The target is the DUF4176 domain-containing protein from Weissella minor.

Target sequence: MELASFNEMKGTIMELEYLPLGSVVKLKGGDAELMIIGRLPIMSNEEQSEALVYDYMACLDPVGVNVEEAYYFNQDDINEVVFEGYASKQEVEFQNKLAQWLVENDGKFQKGRVD

Starting binder: QRSLSSFLSKRALRALIRALRRSPDPLILLFQLWRAIAKAEELSEEEKEEFKEEEKKIAEDLGLAAAYIPGNHAVFMPSFN

Backbone model:
């Protein structure tokens, strides 16, 4: 297997970059179990001078969606994956589009941080 | 009959929408538009809803889903329709 052929195979059979919807995680510094309900949320700040992006939007498991109590965090904030959600063929295609979208929009927004 | 302030507010919102459609960096303008609609007190709720629906359509054309959050914040996410 040549190096170019191996890289080409890796590019077609890639692990998903993002956790699927319904994945449950615990963040560093906390015990709350958070269910992932969105990927790449983009939000205004109070002055609306910058758009902030996070890797994930989540809600409390098992409370469910509440946009006023939603959690926003990044891959580096995750301490434990308690449950990995369902990844259909449609999820794989969706994440391929996410990856392409990130390349096309690189440098257009500031990464948000969990404090 | 509409008031002059309502007419000027709609005109300003439509100018912002045109700027958004031509922008190479539309995300900031999406948030500015959402906030401008929310703060347009001279518009009726029905008029505001029409502009919010138009912005949601524009966001969808950019491959984003939109939500309205109290306090003049918005969250957009890639949806790809």
């Amino acid at each position: 297997m040549e190096l170019a052929s191996f890289n080409e195979m890796k590019g077609t059979i890639m692990e998903l970059e993002y956790l699927p919807l319904g994945s449950v995680v615990k963040l560093k510094g906390g015990d709350a179990e958070l269910m992932i309900i969105g990927r790449l949320p983009i939000m205004s700040n109070e002055e609306q001078s910058e758009a902030l992006v996070y890797d994930y939007m989540a809600c409390l498991d098992p409370v469910g969606v509440n946009v006023e109590e939603a959690y926003y965090f990044n891959q580096d904030d995750i301490n434990e994956v308690v449950f990995e959600g369902y990844a259909s063929k449609q999820e794989v295609e969706f994440q391929n589009k996410l990856a392409q979208w990130l390349v096309e929009n690189d440098g257009k927004f500031q990464k948000g941080r969990v404090d | 009959q509409r008031s002059l302030s309502s007419f000027l507010s709609k005109r300003a919102l439509r100018a912002l929408i045109r700027a958004l459609r031509r922008s190479p960096d539309p995300l900031i303008l999406l948030f500015q538009l959402w906030r401008a609609i929310a703060k347009a007190e001279e518009l009726s709720e029905e008029e505001k809803e029409e502009f919010k629906e138009e912005e949601k359509k524009i966001a969808e054309d950019l491959g984003l889903a939109a939500a309205y959050i109290p306090g003049n914040h918005a969250v957009f996410m890639p949806s790809f329709n």

No binding was measured for anything described here; every structure and every effect is a computed prediction.

## Round 1: F80M

Q: The reference is, for now, the starting binder. Its F80 sits in the loop at the C-terminal end and lies against the target's F94, K97, L98 and W101. Give a verdict on F80M: tighter, looser, or same binding?

A: Looser, by prediction, so the reference keeps F80. M80 still touches the target's F94, and its backbone H-bonds to K97, but the contacts with L98 and W101 are gone. The likely reason is the loss of a broad aromatic ring from a greasy, partly aromatic patch.

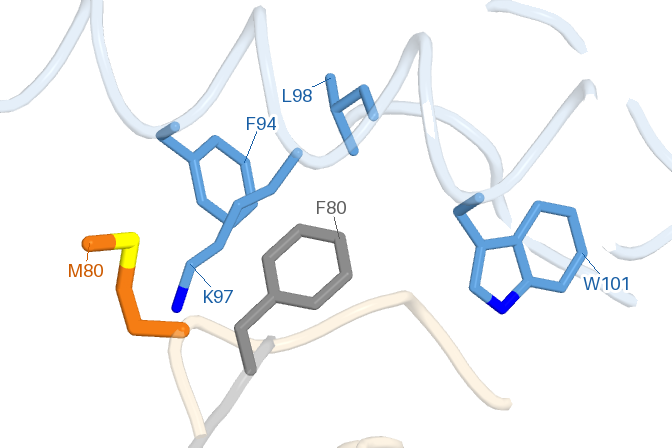
Close-up of F80M, with the old side chain in gray, the new one in orange and the target's F94, K97, L98 and W101 in blue. The close-ups each come from a single predicted structure, whose polar contacts are dashed; the text counts only contacts that most of the models share.

## Round 2: H73R

Q: H73 is on the binder's second strand and rests against the target's N45. With respect to the target, would you kindly say whether the H73R variant is predicted to be an improvement on the reference?

A: Yes, an improvement is predicted, and R73 joins the reference. R73 still rests on N45. Elsewhere, the binder's W34 now reaches the target's S44 and N45, and its I69 reaches E68. A plausible reason is charge: arginine is positive, and this side of the target carries the acidic E46 and E68, although no salt bridge appears in the model.

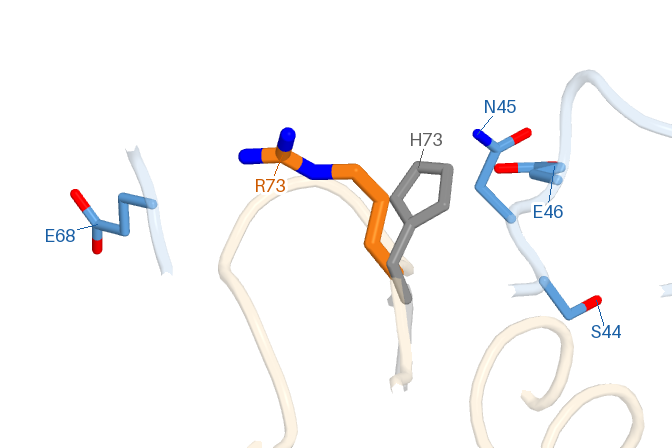
Close-up of H73R with the target's S44, N45, E46 and E68.

## Round 3: L27F/R73Y/A74G

Q: Three mutations arrive together. L27, on helix 2, touches the target's W101, N105 and F109. R73, on strand 2, touches N45. Its neighbor A74 forms a backbone-to-backbone H-bond with S44. Is L27F/R73Y/A74G expected to increase the affinity of the binder for the target?

A: No; a decrease is expected, and all three are dropped. F27 keeps its old contacts and adds K108. Y73, however, only comes near S44 and E46, and G74 loses the H-bond with S44. The binder's D25 also gives up its salt bridge with K108, and F31 leaves A51 and F109. Losing the arginine and the strand pairing could both hurt, but this round cannot say which mutation is to blame.

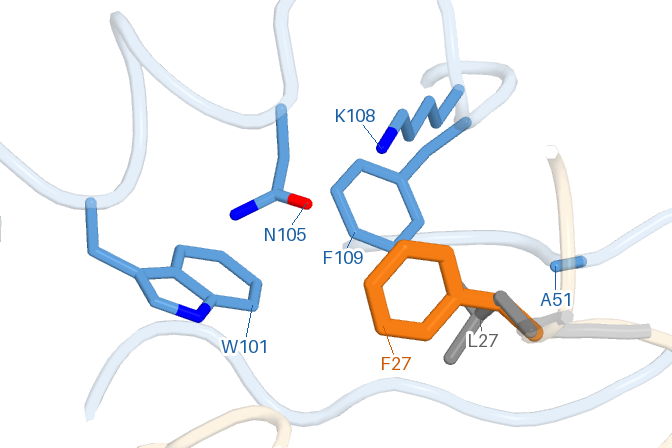
Close-up of L27F, the old binder laid onto the new pose, with the target's A51, W101, N105, K108 and F109.

## Round 4: S79G

Q: S79 is in the C-terminal loop, near the target's F94 but without firm contact. Does S79G make this binder a weaker binder of the target?

A: Yes, weaker, according to the prediction; S79 stays. G79 sits near F94 much as the serine did, and the one contact lost is between the binder's W34 and the target's N45. That is thin evidence, and the contacts don't really explain the result.

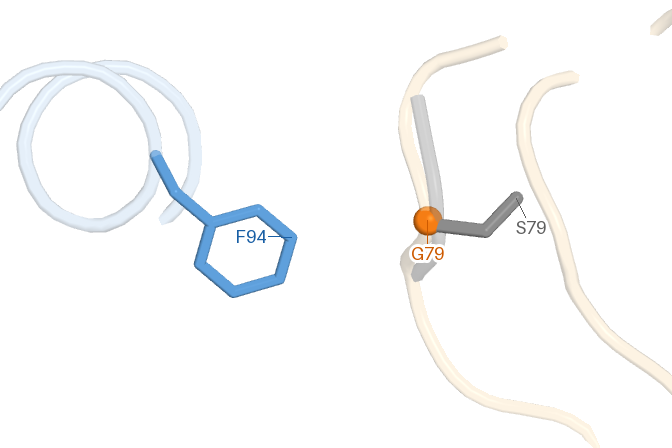
Close-up of S79G with the target's F94.

## Round 5: N72Y

Q: N72 is in the loop just before strand 2. It pairs backbone to backbone with the target's E46, makes a further H-bond to that residue and lies against it. Thinking about N72Y for the binder. Worth it?

A: Probably not; binding is predicted to fall, and N72 stays. Y72 has no steady contact with the target, so everything N72 made with E46 is lost. Further off, D25 loses its salt bridge with K108, and L27 loses W101 and F109, while I28 picks up Q48, S49 and E50. The likely reason is size: a large ring may not fit where the loop has to come close to E46.

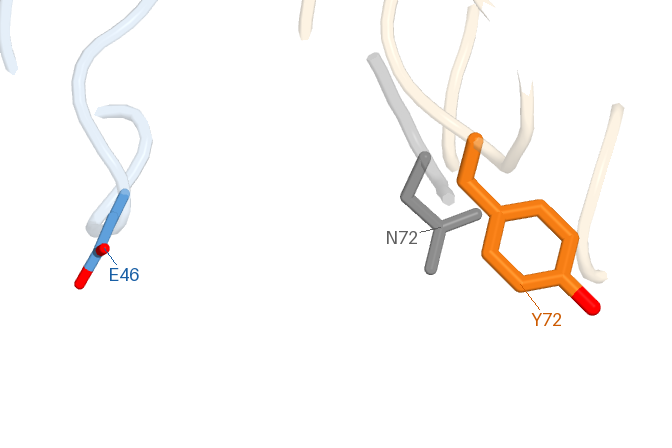
Close-up of N72Y with the target's E46.

## Round 6: A67E/N72G

Q: The same loop position is tried again, now with a partner. A67, on strand 1, has no steady contact with the target; N72 has the E46 contacts described in the last round. Give a verdict on A67E/N72G: tighter, looser, or same binding?

A: Tighter, by prediction, and both mutations enter the reference. E67 still touches nothing steadily. G72 gives up the side-chain contacts with E46 but keeps the backbone pairing. The binder's R35 now reaches E46 and L64 reaches W101, while V75 loses Y72. A small residue at 72 may simply leave room for the backbone H-bond, but the two mutations came together, so the credit can't be divided.

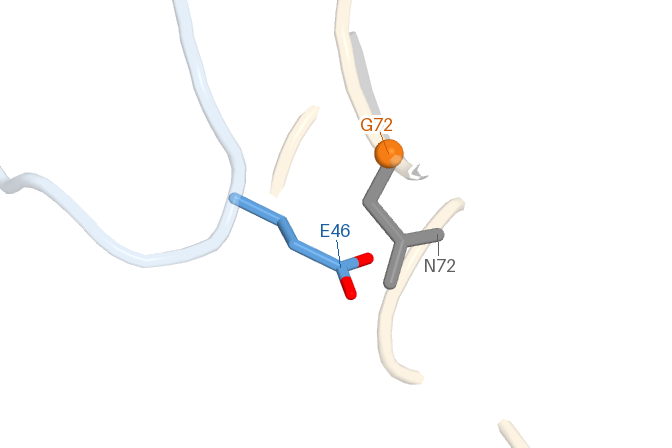
Close-up of N72G with the target's E46.

## Round 7: I17R

Q: I17 is on helix 1, with no steady contact to the target. With respect to the target, is the I17R variant predicted to be an improvement on the reference?

A: No, a step backward is predicted, and I17 stays. R17 doesn't touch the target either. V75 regains Y72, while L27 loses N105. These small shifts don't explain the drop. One guess is that a charged side chain suits the binder's own packing less well than a greasy one.

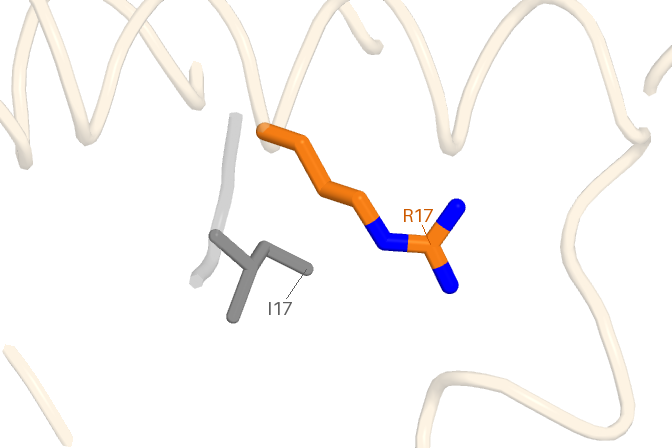
Close-up of I17R, the old binder laid onto the new pose; no target residue is close enough to be drawn.

## Round 8: K39R

Q: K39, on helix 2, comes near the target's E46 without settling against it. Is K39R expected to increase the affinity of the binder for the target?

A: No; no real change is expected, and the reference keeps K39. The side chain of R39 does H-bond to the backbone of E46, and R73 gains contact with M43. Both lysine and arginine are positively charged, which may be why the exchange near an acidic residue comes out level.

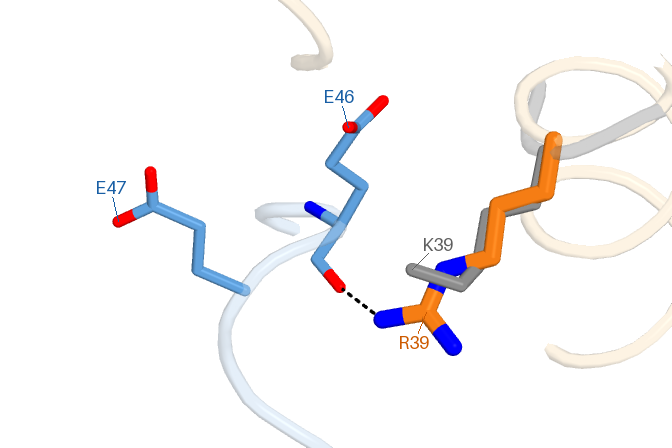
Close-up of K39R with the target's E46 and E47.

## Round 9: K39R/P78L

Q: K39R returns with a second mutation. P78, near the end of strand 2, lies against the target's L40, L98 and W101. Does K39R/P78L make this binder a weaker binder of the target?

A: Yes, weaker, by prediction; neither mutation is kept. L78 touches the same three residues as the proline, and R39 this time only comes near E46. I69 gains M43, but L27 loses N105, L64 loses W101 and V75 loses M43. Since K39R alone came out level, suspicion falls on P78L, though the pair alone can't prove it.

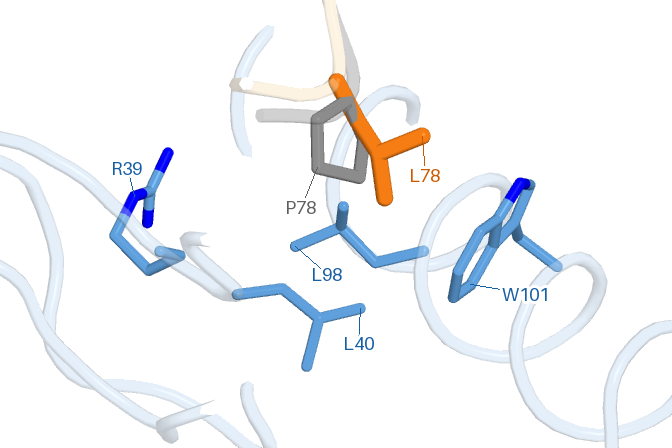
Close-up of P78L with the target's R39, L40, L98 and W101.

## Round 10: A19R/I69L/P78L

Q: A19, on helix 1, has no steady contact with the target. I69, on strand 1, touches V67 and E68. P78 is as before. Thinking about A19R/I69L/P78L for the binder. Worth it?

A: Probably not; binding is predicted to fall, and the reference stands. R19 touches nothing steadily, L69 keeps V67 but loses E68, and L78 again holds the proline's three contacts. K39 gains E46, while L27 loses N105 and L64 loses W101, as in the previous round. P78L is common to both losses, but A19R and I69L could also contribute.

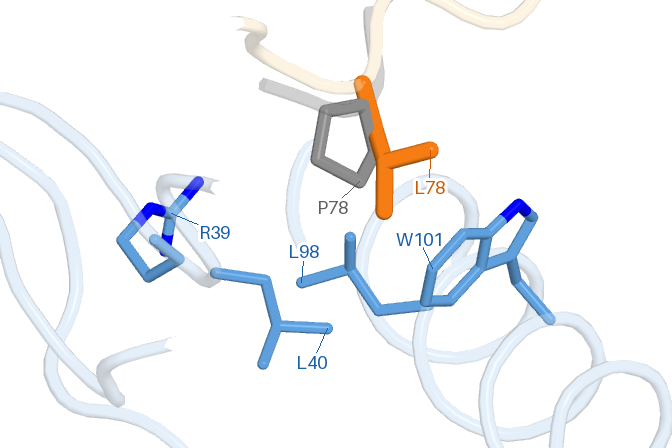
Close-up of P78L, here alongside A19R and I69L, with the target's R39, L40, L98 and W101.

## Round 11: F31I/W34F/K39R

Q: All three positions are on helix 2. F31 touches the target's I42, S44, A51 and F109; W34 touches S44, N45 and E46; K39 only comes near E46. Give a verdict on F31I/W34F/K39R: tighter, looser, or same binding?

A: Tighter, by prediction, and all three are carried forward. Oddly, the trimmed side chains touch less: I31 keeps only F109, and F34 only S44. R39 H-bonds through its side chain to the backbone of E46, R73 gains M43, V75 gains Y72, and I69 loses V67. Smaller side chains may let the helix sit more comfortably. K39R alone was level, so the gain probably needs F31I, W34F or the combination, but nothing here separates them.

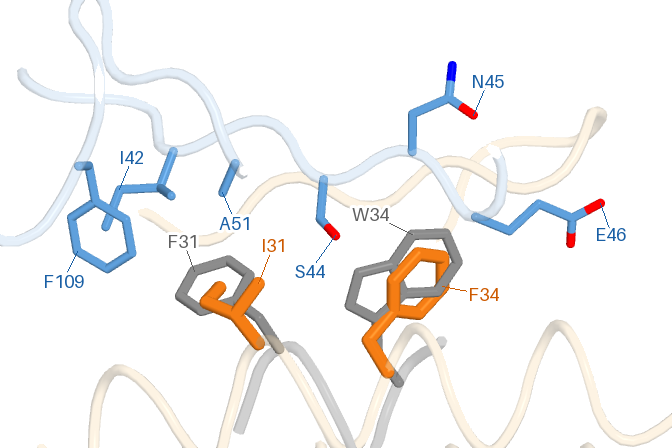
Close-up of F31I and W34F with the target's I42, S44, N45, E46, A51 and F109.

## Round 12: R73H

Q: This mutation puts the starting binder's histidine back. R73 on strand 2 now touches the target's M43 and N45. With respect to the target, is the R73H variant predicted to be an improvement on the reference?

A: No, a step backward is predicted, and R73 stays. H73 keeps both contacts and even adds an H-bond to N45, while I69 regains V67. Contacts alone would suggest a gain, so something else must count. Arginine's full positive charge near E46 and E68 remains the likelier reason, and it agrees with round 2.

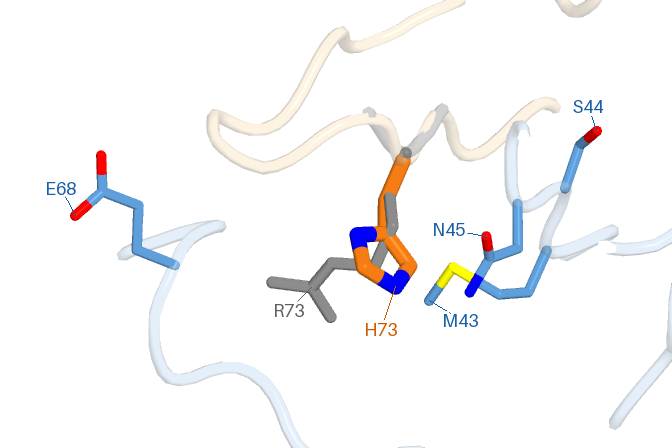
Close-up of R73H with the target's M43, S44, N45 and E68.

## Round 13: A65S

Q: A65 is on strand 1 and has no steady contact with the target. Is A65S expected to increase the affinity of the binder for the target?

A: No; no real change is expected, and A65 stays. S65 is also clear of the target. I31 gains S44 and M77 loses M57. One small residue replaces another away from the interface, which probably explains the level result.

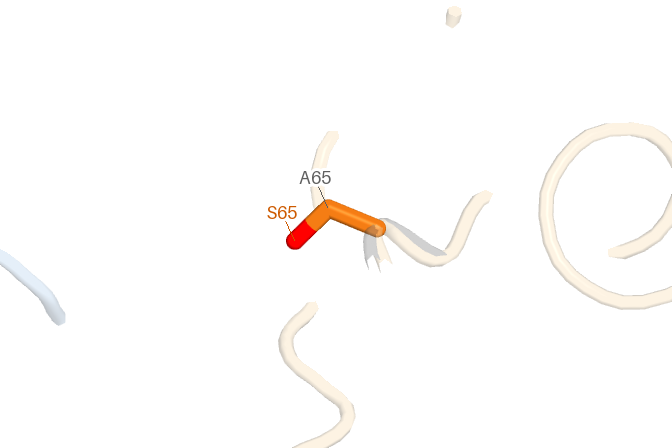
Close-up of A65S; no target residue is close enough to be drawn.

## Round 14: P78L

Q: Now P78L comes by itself. P78 still lies against the target's L40, L98 and W101. Does P78L make this binder a weaker binder of the target?

A: Yes, weaker, by prediction, and P78 stays. This isolates the mutation. L78 touches the same three residues, so the fault isn't a missing contact at this position, though L27 loses N105 and M77 loses M57. Proline restricts the backbone and leucine doesn't, so the strand's end may be held less firmly.

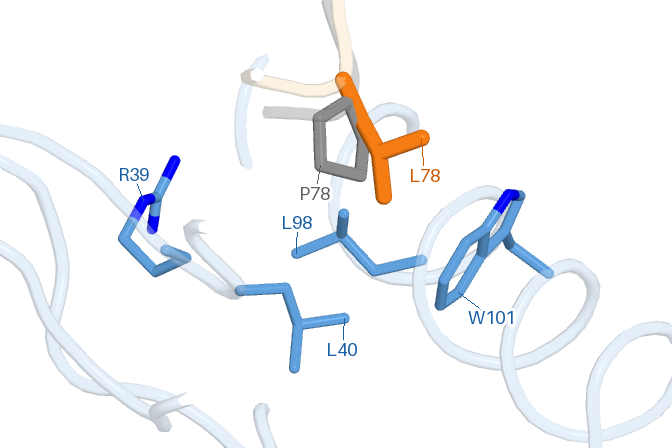
Close-up of P78L, made alone, with the target's R39, L40, L98 and W101.

## Round 15: S79T

Q: S79 is still near the target's F94 without firm contact. Thinking about S79T for the binder. Worth it?

A: Probably not; binding is predicted to fall, and S79 stays. T79 is placed much like the serine. F34 gains N45 and I69 gains M43, but V75 loses M43 and Y72, and M77 loses R39. Glycine, which is smaller, and threonine, which is larger, both do worse here, so serine's size may suit the spot. The contacts at 79 itself don't show why.

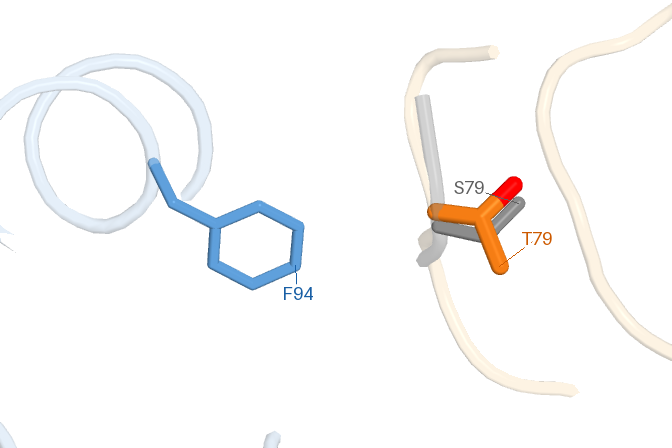
Close-up of S79T with the target's F94.

## Round 16: L43V/P78L

Q: L43 is in the loop after helix 2, with no steady contact to the target; P78 has its usual three. Give a verdict on L43V/P78L: tighter, looser, or same binding?

A: Looser, by prediction, and the reference is unchanged. V43 touches nothing steadily, and L78 repeats the proline's contacts. F34 gains N45, while L27 loses N105 and V75 loses both M43 and Y72. P78L is already predicted to weaken binding alone, which may be enough to explain this; the effect of L43V stays unknown.

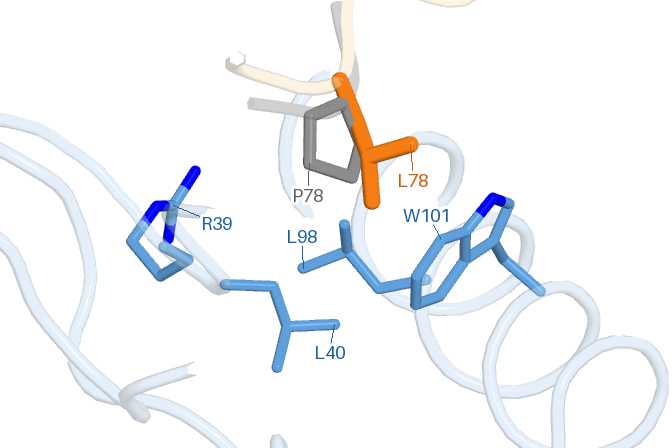
Close-up of P78L, here alongside L43V, with the target's R39, L40, L98 and W101.

## Round 17: M77Y

Q: M77, on strand 2, lies against the target's G38, R39, P41 and M57. With respect to the target, is the M77Y variant predicted to be an improvement on the reference?

A: No, roughly equal by prediction, and M77 stays. Y77 only comes near R39, L40 and P41. I69 gains V67 and V75 gains M57, but V75 loses M43 and Y72, and R35 loses S49. Both side chains are large and can sit against greasy surface, which may be why the swap is tolerated despite looser contact.

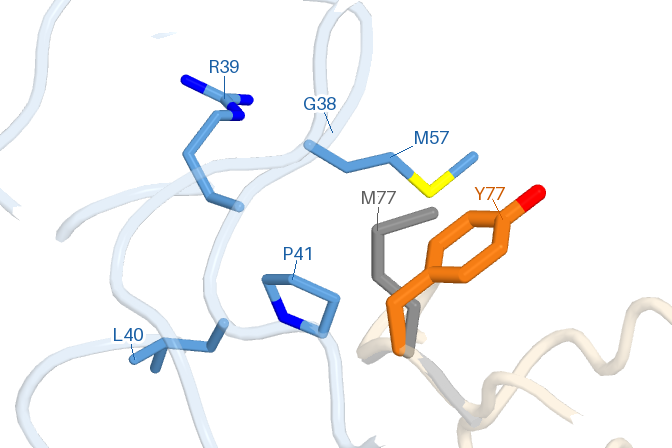
Close-up of M77Y with the target's G38, R39, L40, P41 and M57.

## Round 18: R35L

Q: R35, on helix 2, H-bonds through its side chain to the backbones of the target's E46 and Q48, and also touches S49. Is R35L expected to increase the affinity of the binder for the target?

A: Yes, an increase is expected, and L35 joins the reference. L35 merely comes near the stretch from S44 to S49. Meanwhile R39 settles against E46 and its side chain H-bonds to the backbone of Q48, and I69 gains V67. It seems that R39 can cover much of the polar work, so a second arginine alongside may be unnecessary.

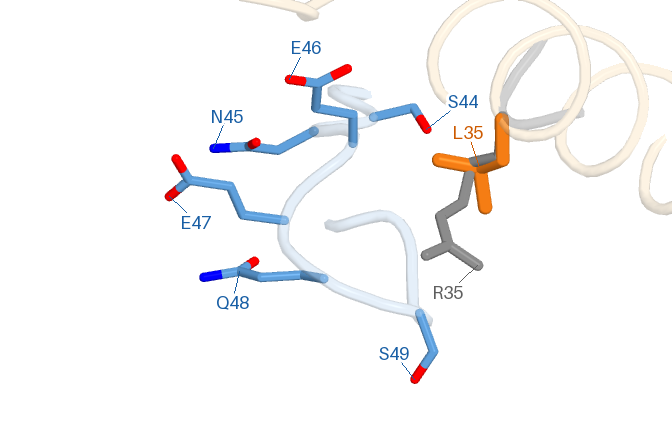
Close-up of R35L with the target's S44, N45, E46, E47, Q48 and S49.

## Round 19: I69S

Q: I69, on strand 1, lies against the target's V67 and E68. Does I69S make this binder a weaker binder of the target?

A: Yes, much weaker, by prediction, and I69 stays. S69 has no steady contact with the target, and the whole binder shifts in the model. D25 loses its salt bridge with K108, L27 trades N105 for K108, and I28 leaves F109 for Q48 and S49. A small polar side chain can't replace isoleucine's greasy surface, which is the likely reason.

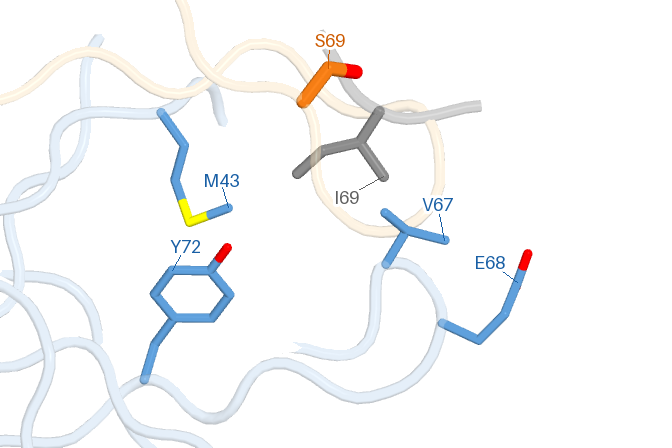
Close-up of I69S with the target's M43, V67, E68 and Y72.

## The best design

The best design is the reference as it stood after round 18. It carries F31I, W34F, R35L, K39R, A67E, N72G and H73R, and is predicted to bind far better than the starting binder.

Final binder: QRSLSSFLSKRALRALIRALRRSPDPLILLIQLFLAIARAEELSEEEKEEFKEEEKKIAEDLGLAAEYIPGGRAVFMPSFN

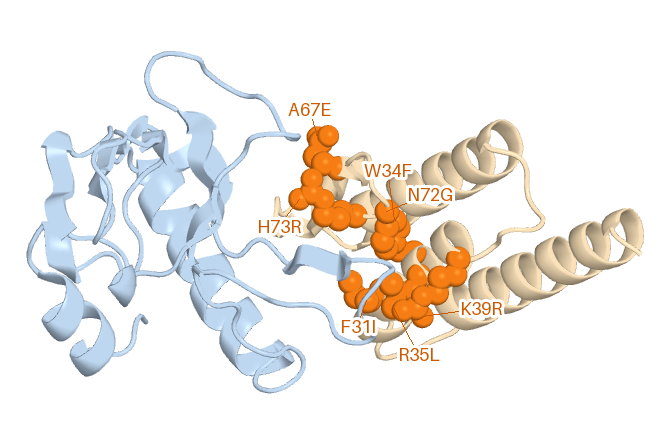
The whole final complex, with the target in pale blue, the binder in pale orange, and the side chains that differ from the start as orange spheres.

## What this target wants from a binder

The predictions favor a binder whose second strand pairs with the target's edge around I42, S44 and E46, through the backbones of F76, A74 and G72. Position 72 should stay small: tyrosine is predicted to hurt, while glycine came in with a gain shared with A67E.

At the C-terminal end, the target's F94, L98 and W101 favor an aromatic F80 and a proline at 78. P78L is predicted to weaken binding alone and in every combination tried, even though its contacts look intact. S79 is best left alone.

At 73, near acidic E46 and E68, arginine is predicted to beat histidine in both directions of the swap. At 69, a greasy side chain is needed; serine is the costliest change seen, and leucine remains unsettled because it was tried only in company.

On helix 2, the predictions favor leucine at 35, with R39 nearby to H-bond to the target's backbone at E46 and Q48. Isoleucine at 31 and phenylalanine at 34 came in together with R39, so their separate worth is unknown. L27 and D25 cover W101, N105, K108 and F109; phenylalanine at 27 was tried only alongside other mutations.

Two cautions remain. A fuller set of contacts doesn't guarantee a better prediction, as R73H shows. And a residue that never touches the target can still matter, as I17R shows.